# Reshaping a nanobody against Campylobacter peptide deformylase

The site on Campylobacter peptide deformylase considered here is largely helical, and it mixes aliphatic and aromatic side chains with glutamines, a threonine and a glutamate. A binder has to cover the oily groups while leaving the polar ones access to water or to a suitable partner. Our binder is a nanobody of 112 residues, numbered sequentially along the chain, as is the target, rather than by an antibody convention. All the structures and binding effects described here are computed, and none has been measured in a laboratory.

Target sequence: MKKIVLLALASLAFGVQESEFKVYEQILNQLDTKQIPAFVIQTAKPNLPSRVDEMITLKDVSSDGLNIHGEFVLNETKTKKLKGYNKAQISALKDEFYQNGKEALCNSGMARAALNRGITLSGSYGFEGRHLFDLKLDKSSCE

Starting nanobody: EVQLVESGGGLVQAGGSLRLSCVASGITFSQSFTAWYRQPPGNERDWVATIEFDFKIYADSVKGRFTVSRDNAKNTLYLQMNSLEPEDTATYYCWDDYRRIWGQGTLVTVSS

The predicted pose of the binder on its target:
Amino acid sequence: MKKIVLLALASLAFGVQESEFKVYEQILNQLDTKQIPAFVIQTAKPNLPSRVDEMITLKDVSSDGLNIHGEFVLNETKTKKLKGYNKAQISALKDEFYQNGKEALCNSGMARAALNRGITLSGSYGFEGRHLFDLKLDKSSCE
Amino acid sequence: EVQLVESGGGLVQAGGSLRLSCVASGITFSQSFTAWYRQPPGNERDWVATIEFDFKIYADSVKGRFTVSRDNAKNTLYLQMNSLEPEDTATYYCWDDYRRIWGQGTLVTVSS
């Protein structure tokens, strides 16, 4: 399903196959919780900027405590012409991104395990140098 | 051209030791997520060990017996395998996550 396009940092590496998810889960289980953000940043950062899909590019990652933050840049698609979006359309886009991100993260054993240990995920989303919205997902997002 | 070449495999008695090497060209291991995998005969490729900066992480089946290390001056990844068991028999592969490439593999056979 192409809805994984709206993932924040649930995939700790872009292009990760199903077999690699199991490996990353084993790795995370061997790290102290406070080591996880550094490991994720070090794994991801050499590959950035990275195109997640047609609409979303991950430009940078960072951490603060147990929060892992992604800086995303959006691109227009055939069906989503962001330049013309009003505030209500931006809000609806934010809601769509949140629901898709929640579904993807909560159904990923790797991401769910990190969230259950107190890791939080956030993203800032921009278009043409302008900030559009922020998202945050934590353990409670998967209730 | 980026290339990973494993070496050091062979036949060894149970309880013995081997050291595998993976020499890289076209990349620098110093900041790469790099790993060892193994494929036992007739089975899927299994993760063995990962090194990234100061993190060295092992599959449960090899913890305490295997040690991963990297020599940045030689651009070489190592796997020191001690107390080998017949279950360690496999083709061992080097993996570079940044370039998403495999080496050709080196066969390790552990006899009882």
């Amino acid at each position: 399903m192409k809805k994984i396009v709206l993932l924040a940092l649930a995939s700790l590496a872009f292009g990760v196959q199903e077999s690699e998810f199991k490996v990353y889960e084993q790795i995370l289980n061997q790290l102290d919780t406070k080591q996880i953000p550094a490991f994720v940043i070090q794994t991801a950062k050499p590959n950035l900027p990275s195109r997640v899909d047609e609409m979303i590019t991950l430009k940078d990652v960072s951490s603060d405590g147990l929060n892992i933050h992604g800086e995303f840049v959006l691109n227009e698609t055939k069906t989503k012409k962001l330049k013309g979006y009003n505030k209500a359309q931006i809000s609806a886009l934010k809601d769509e991104f949140y629901q898709n991100g929640k579904e993807a993260l909560c159904n990923s054993g790797m991401a769910r395990a990190a969230l259950n240990r107190g890791i939080t995920l956030s993203g800032s989303y921009g278009f043409e140098g302008r900030h559009l919205f922020d998202l945050k997902l934590d353990k409670s997002s998967c209730e | 051209e980026v290339q990973l070449v494993e070496s050091g495999g062979g036949l060894v008695q149970a309880g013995g030791s081997l050291r595998l090497s993976c020499v890289a060209s076209g990349i620098t291991f110093s900041q790469s997520f790099t790993a060892w995998y193994r494929q036992p005969p007739g089975n899927e490729r299994d993760w063995v060990a990962t090194i990234e900066f100061d993190f060295k992480i092992y599959a449960d089946s090899v913890k305490g017996r295997f040690t991963v290390s990297r020599d940045n001056a030689k651009n070489t990844l190592y796997l020191q395998m001690n107390s080998l068991e017949p279950e360690d028999t496999a083709t061992y592969y080097c993996w570079d996550d940044y370039r998403r490439i495999w080496g050709q593999g080196t066969l390790v056979t552990v006899s009882s």

In the starting model, the nanobody's framework residue Trp47 rests on target Val23, Gln26 and Ile27, and Phe33 of CDR1 meets target Tyr24, Ile27 and Phe39. CDR2 spans the target from Ile27 to Thr43, while CDR3 reaches Glu20, Tyr24, Pro46 and Asn47. Each variant is built on the incumbent, the best design so far, and judged against it. Mutations are always in the nanobody.

1. The binder is altered by mutating phenylalanine 33 to leucine, in CDR1. Its predicted grip on the target stays about as it was. The phenyl ring lies against target Tyr24, Ile27 and Phe39, whereas the smaller leucine only grazes Phe39 and Thr43. The thinner packing carries no evident cost, which suggests that little depends on this ring. The starting design remains the incumbent.

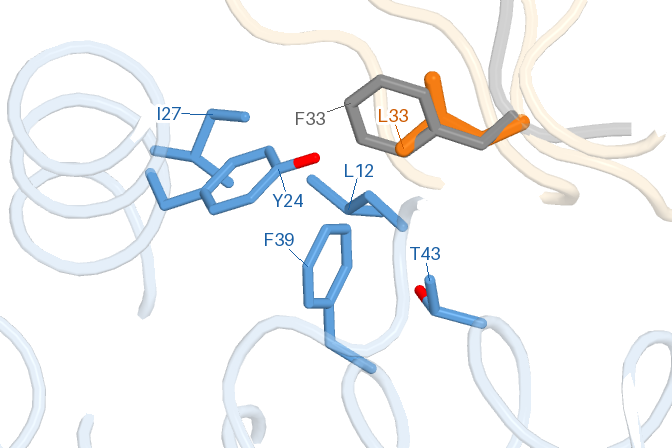
Phenylalanine 33 to leucine near target Tyr24, Ile27, Phe39 and Thr43, with the old side chain in gray, the new one in orange and the target's residues in blue. Only one of the repeated predictions is pictured each time, with dashes for its possible hydrogen bonds; the text follows the consensus of the predictions, so the two can differ.

2. The isoleucine 57 to phenylalanine variant, changed in CDR2, has an estimated affinity higher than the incumbent's. Isoleucine contacts target Ile27 and Gln30. Phenylalanine keeps both and extends to Leu31 and Phe39, so the gain probably comes from covering more of this hydrophobic patch with a broad, nonpolar ring. Phe57 is carried forward.

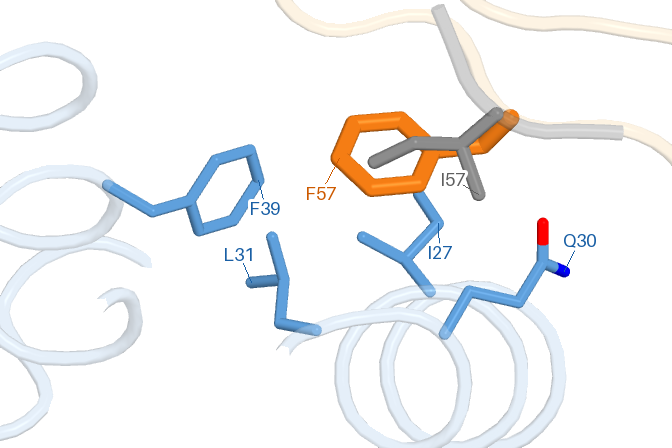
Isoleucine 57 to phenylalanine among target Ile27, Gln30, Leu31 and Phe39.

3. For phenylalanine 53 to leucine, in CDR2, predicted affinity is essentially unaltered. Either side chain leans on target Gln42, a contact that apparently needs no aromatic ring. Next door, the nanobody's Glu52 loses a hydrogen bond to target Thr43 without a noticeable penalty. The incumbent keeps Phe53.

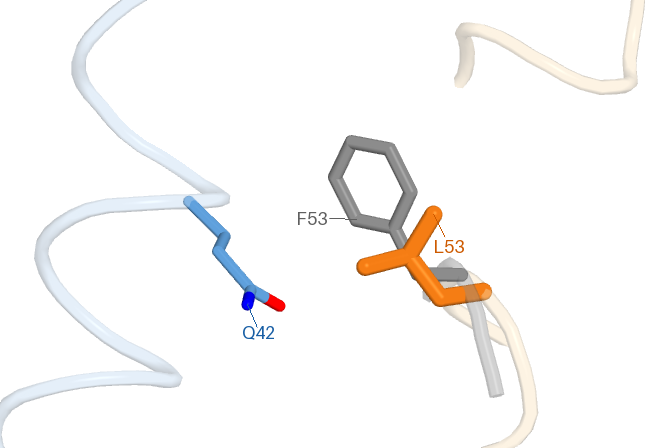
Phenylalanine 53 to leucine beside target Gln42.

4. Mutating aspartate 97 to arginine, in CDR3, tightens the modelled grip. Aspartate hydrogen-bonds to target Tyr24, but also holds a negative charge close to target Glu20. Arginine retains the hydrogen bond, packs against Tyr24 and forms a salt bridge with Glu20. Relief of the repulsion, the new contacts or both could account for the gain. Arg97 joins Phe57 in the incumbent.

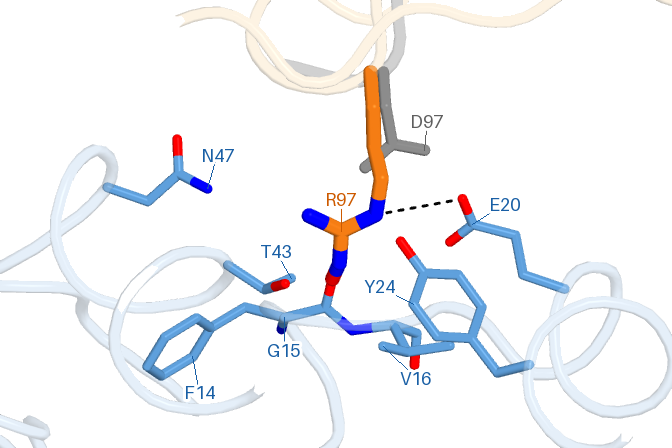
Aspartate 97 to arginine, with target Val16, Glu20 and Tyr24 among the surrounding residues.

5. A variant combining phenylalanine 53 to tyrosine with phenylalanine 57 to tyrosine is estimated to bind far more weakly than the incumbent. It has no reliable modelled placement on the target, so its contacts cannot be read. Each mutation adds a hydroxyl, one near target Gln42 and the other at the patch around Ile27, Leu31 and Phe39. Burying a hydroxyl in that patch could be costly, but this variant alone cannot assign the blame. Both mutations are dropped.

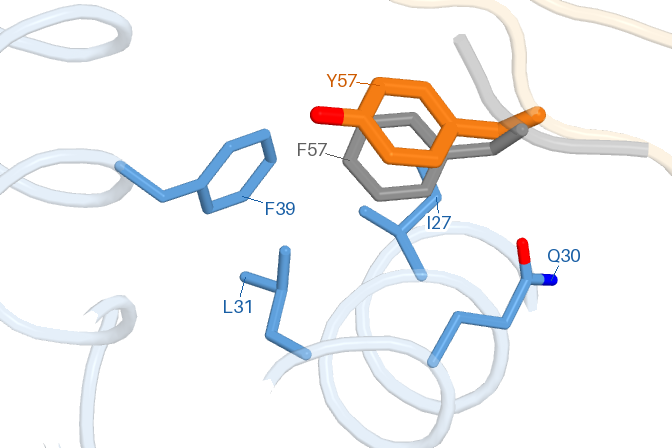
Phenylalanine 57 to tyrosine, shown with target Ile27, Gln30, Leu31 and Phe39.

6. For phenylalanine 57 to asparagine, predicted affinity is severely compromised. Again the complex cannot be modelled with confidence, and here a single mutation is responsible. A short, polar amide is presumably a poor substitute for a ring that covers target Ile27, Leu31 and Phe39. Phe57 stays.

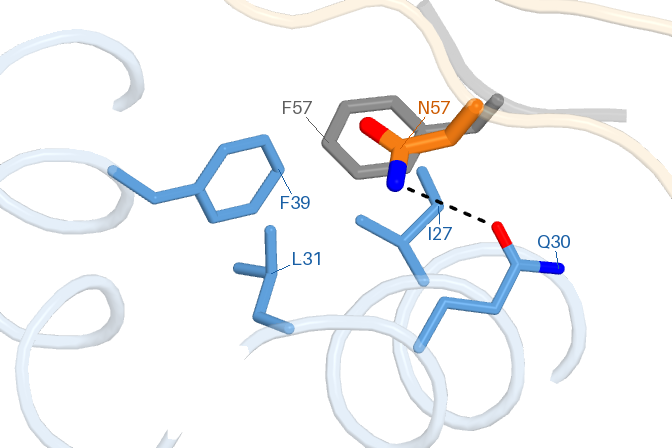
Phenylalanine 57 to asparagine, shown with target Ile27, Gln30, Leu31 and Phe39.

7. The binder is altered by phenylalanine 55 to proline and phenylalanine 57 to arginine, both in CDR2. Its predicted grip is greatly loosened. In the incumbent, Phe55 rests on target Leu31 and Phe57 covers the adjoining patch, but the variant yields no trustworthy binding arrangement. Proline may distort the loop, and arginine would bring a charge to an oily surface. Either could be enough, and neither is kept.

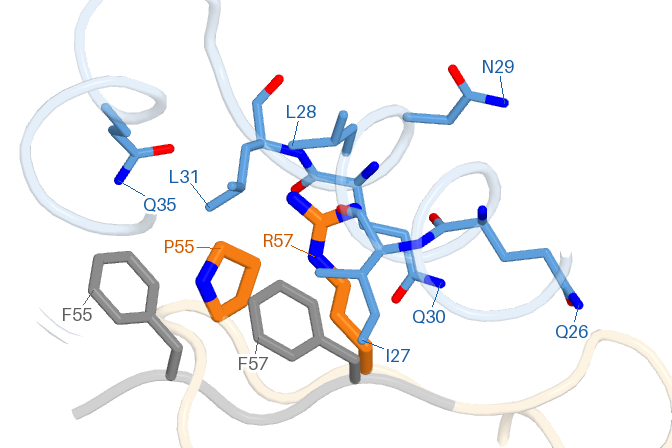
Phenylalanine 55 to proline and phenylalanine 57 to arginine, with the variant laid onto the earlier design's pose near target Ile27, Gln30, Leu31 and Gln35.

8. The variant with phenylalanine 53 to tyrosine and phenylalanine 57 to methionine has an estimated affinity lower than the incumbent's. Tyr53 preserves the contact with target Gln42, while Met57 reaches Ile27, Gln30 and Phe39 but misses Leu31. A hydrogen bond from nanobody Glu52 to the target's Thr43 backbone and packing of Phe55 on target Gln35 appear, yet do not compensate. Poorer coverage at position 57 is the likelier cause, although it is not isolated. Because this variant still docks with Tyr53, suspicion in variant 5 falls mainly on Tyr57. The incumbent stands.

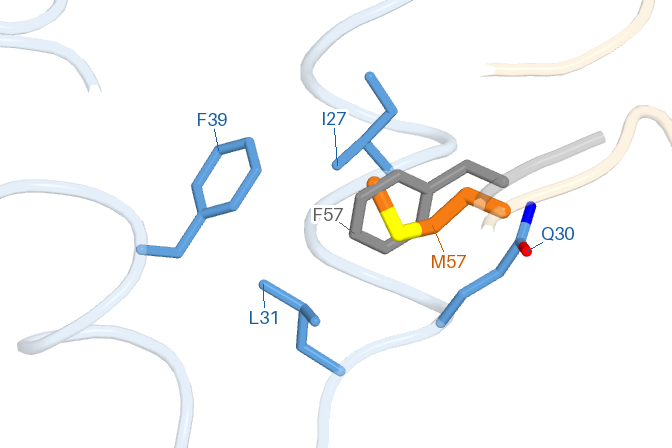
Phenylalanine 57 to methionine among target Ile27, Gln30, Leu31 and Phe39.

9. For phenylalanine 55 to tryptophan, predicted affinity is about the same. The larger indole keeps the contact with target Leu31, spreads onto Gln35 and Phe39, and hydrogen-bonds to Gln42. Meanwhile, nanobody Arg97 stops packing against target Tyr24. That loss may offset the gains, though the contacts do not settle the matter. The incumbent retains Phe55.

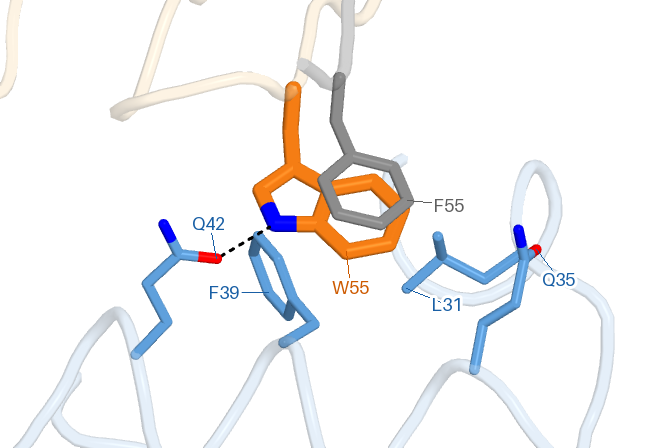
Phenylalanine 55 to tryptophan beside target Leu31, Gln35, Phe39 and Gln42.

10. Mutating phenylalanine 55 to tyrosine together with alanine 59 to valine, also in CDR2, leaves the modelled grip much as it was. Tyrosine sits on target Leu31 just as phenylalanine does, and its hydroxyl finds no new partner. Valine, like alanine, only brushes target Gln26. The interface hardly changes, and neither mutation is adopted.

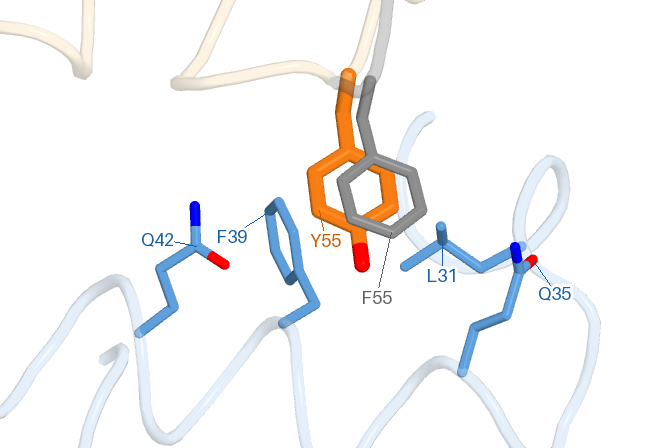
Phenylalanine 55 to tyrosine beside target Leu31, Gln35, Phe39 and Gln42.

11. The variant with phenylalanine 53 to leucine and phenylalanine 57 to valine is estimated to have lower affinity than the incumbent. Leu53 still meets target Gln42, but Val57 holds only Ile27 and Gln30, leaving Leu31 and Phe39 out of reach. Since Leu53 is neutral in variant 3, valine is the probable cause. Position 57 seems to need size as well as hydrophobicity, and the incumbent is unchanged.

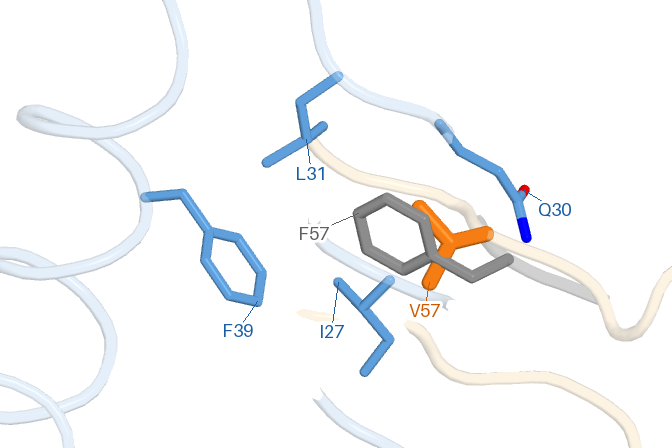
Phenylalanine 57 to valine among target Ile27, Gln30, Leu31 and Phe39.

12. For phenylalanine 33 to methionine, predicted affinity is roughly unaltered. The flexible, nonpolar chain takes over the ring's contacts with target Tyr24 and Phe39. Elsewhere, nanobody Phe55 gains packing on target Gln35 and Arg97 on Glu20, while Glu52 loses its contact with target Phe39. As with leucine, position 33 appears to accept another hydrophobic residue without benefiting from it. Phe33 remains.

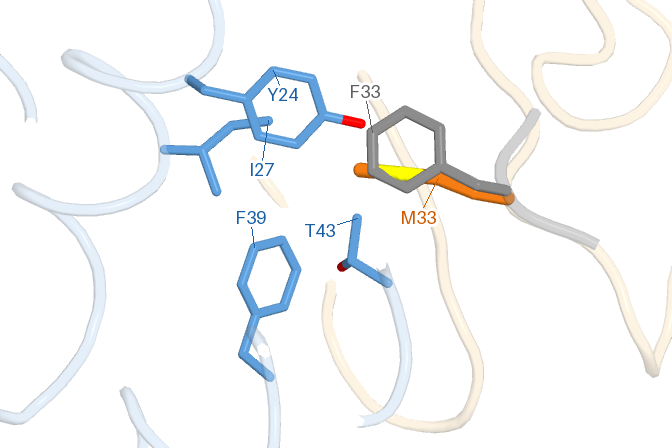
Phenylalanine 33 to methionine near target Tyr24, Ile27, Phe39 and Thr43.

13. The binder is altered by tyrosine 98 to lysine, in CDR3. Its computed grip on the target changes little. Tyrosine lies against target Pro46 and Asn47, whereas lysine makes only glancing contact with Asn47. Packing at this end of the site therefore seems to contribute little. The incumbent keeps Tyr98.

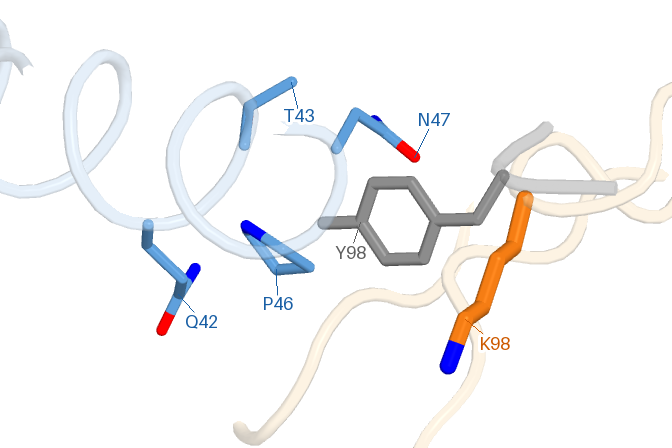
Tyrosine 98 to lysine near target Gln42, Thr43, Pro46 and Asn47.

14. The variant with phenylalanine 53 to tyrosine and arginine 97 to histidine has an estimated affinity close to the incumbent's. Tyr53 again rests on target Gln42. His97 gives up the salt bridge with target Glu20 and the packing on Tyr24, but still hydrogen-bonds to Tyr24 and now touches Val16. Nanobody Phe55 also gains contact with target Gln35, and Tyr98 hydrogen-bonds to the target's Thr43 backbone. These additions may mask a loss, but the result hints that removing aspartate's charge matters more in variant 4 than forming the salt bridge. Neither mutation is retained.

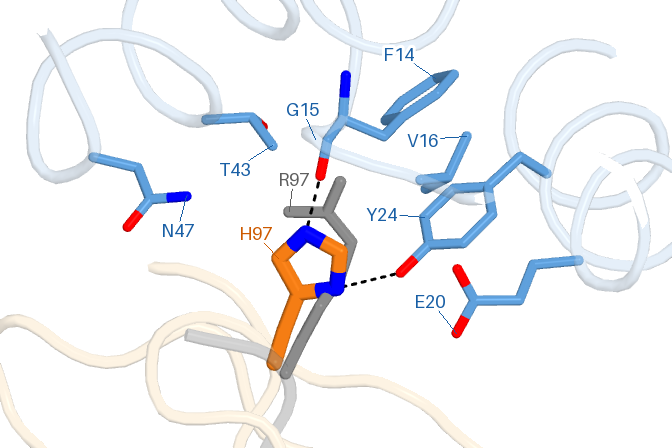
Arginine 97 to histidine, with target Val16, Glu20 and Tyr24 among the surrounding residues.

15. For glutamate 52 to valine together with phenylalanine 55 to tryptophan, both in CDR2, predicted affinity is greatly improved. Glu52 lies against target Phe39 in the incumbent, whereas Val52 packs on Thr43. Trp55 adds target Gln35 and Phe39 to the Leu31 contact and hydrogen-bonds to Gln42. In CDR3, Arg97 gains packing on target Glu20, and Tyr98 gains a hydrogen bond to the target's Thr43 backbone. Trp55 makes the same contacts in variant 9 without a benefit, so Val52 appears necessary for the gain, perhaps because it removes a carboxylate from beside a hydrophobic ring. Valine is never tried alone, however, and the two may work together. Both are carried forward.

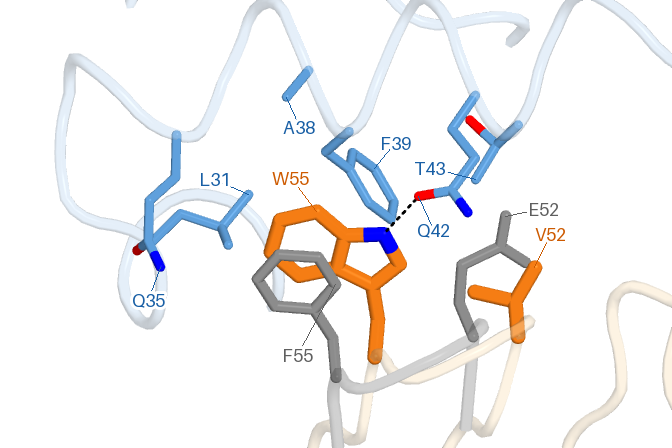
Glutamate 52 to valine and phenylalanine 55 to tryptophan beside target Leu31, Gln35, Ala38, Phe39, Gln42 and Thr43.

Variant 15 is the best design overall. It differs from the start by Val52, Trp55, Phe57 and Arg97, its interface is modelled with confidence, and it is predicted to bind far more strongly than the starting nanobody.

Final nanobody: EVQLVESGGGLVQAGGSLRLSCVASGITFSQSFTAWYRQPPGNERDWVATIVFDWKFYADSVKGRFTVSRDNAKNTLYLQMNSLEPEDTATYYCWDRYRRIWGQGTLVTVSS

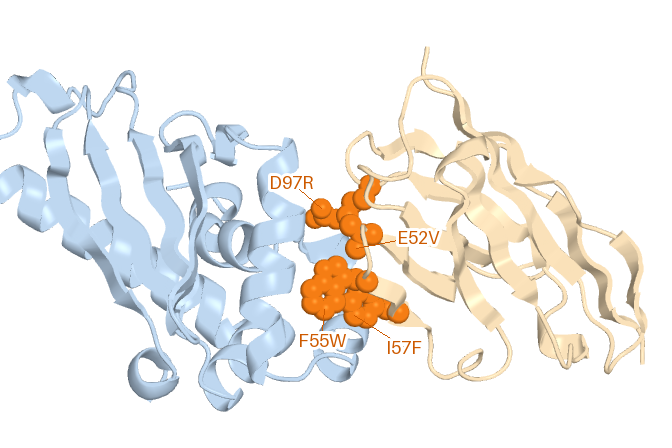
The whole final complex, with the target in pale blue, the binder in pale orange and the side chains that differ from the start as orange spheres.

Above all, the predictions favor thorough nonpolar coverage of target Ile27, Leu31 and Phe39. Phenylalanine at nanobody position 57 supplies it best among the residues tried. Beside it, they favor small, hydrophobic Val52 against target Thr43, paired with Trp55, whose indole spans Leu31, Gln35 and Phe39 and hydrogen-bonds to Gln42.

Near target Glu20, the predictions favor a positive or neutral side chain at nanobody position 97. In the final model Arg97 and Arg100 both form salt bridges with that glutamate, and Arg97 hydrogen-bonds to the target's Gly15 backbone. The packing of nanobody Trp47 on target Val23, Gln26 and Ile27 and the backbone hydrogen bond from Tyr58 to target Gln30 are present in both the starting and final models, though neither residue is varied. Positions 33, 53 and 98 appear tolerant of the substitutions tried.

The choices to avoid, according to the predictions, are smaller, polar or charged side chains at position 57, probably including even tyrosine, an acid at position 97 facing target Glu20, and glutamate at position 52 when Trp55 is present.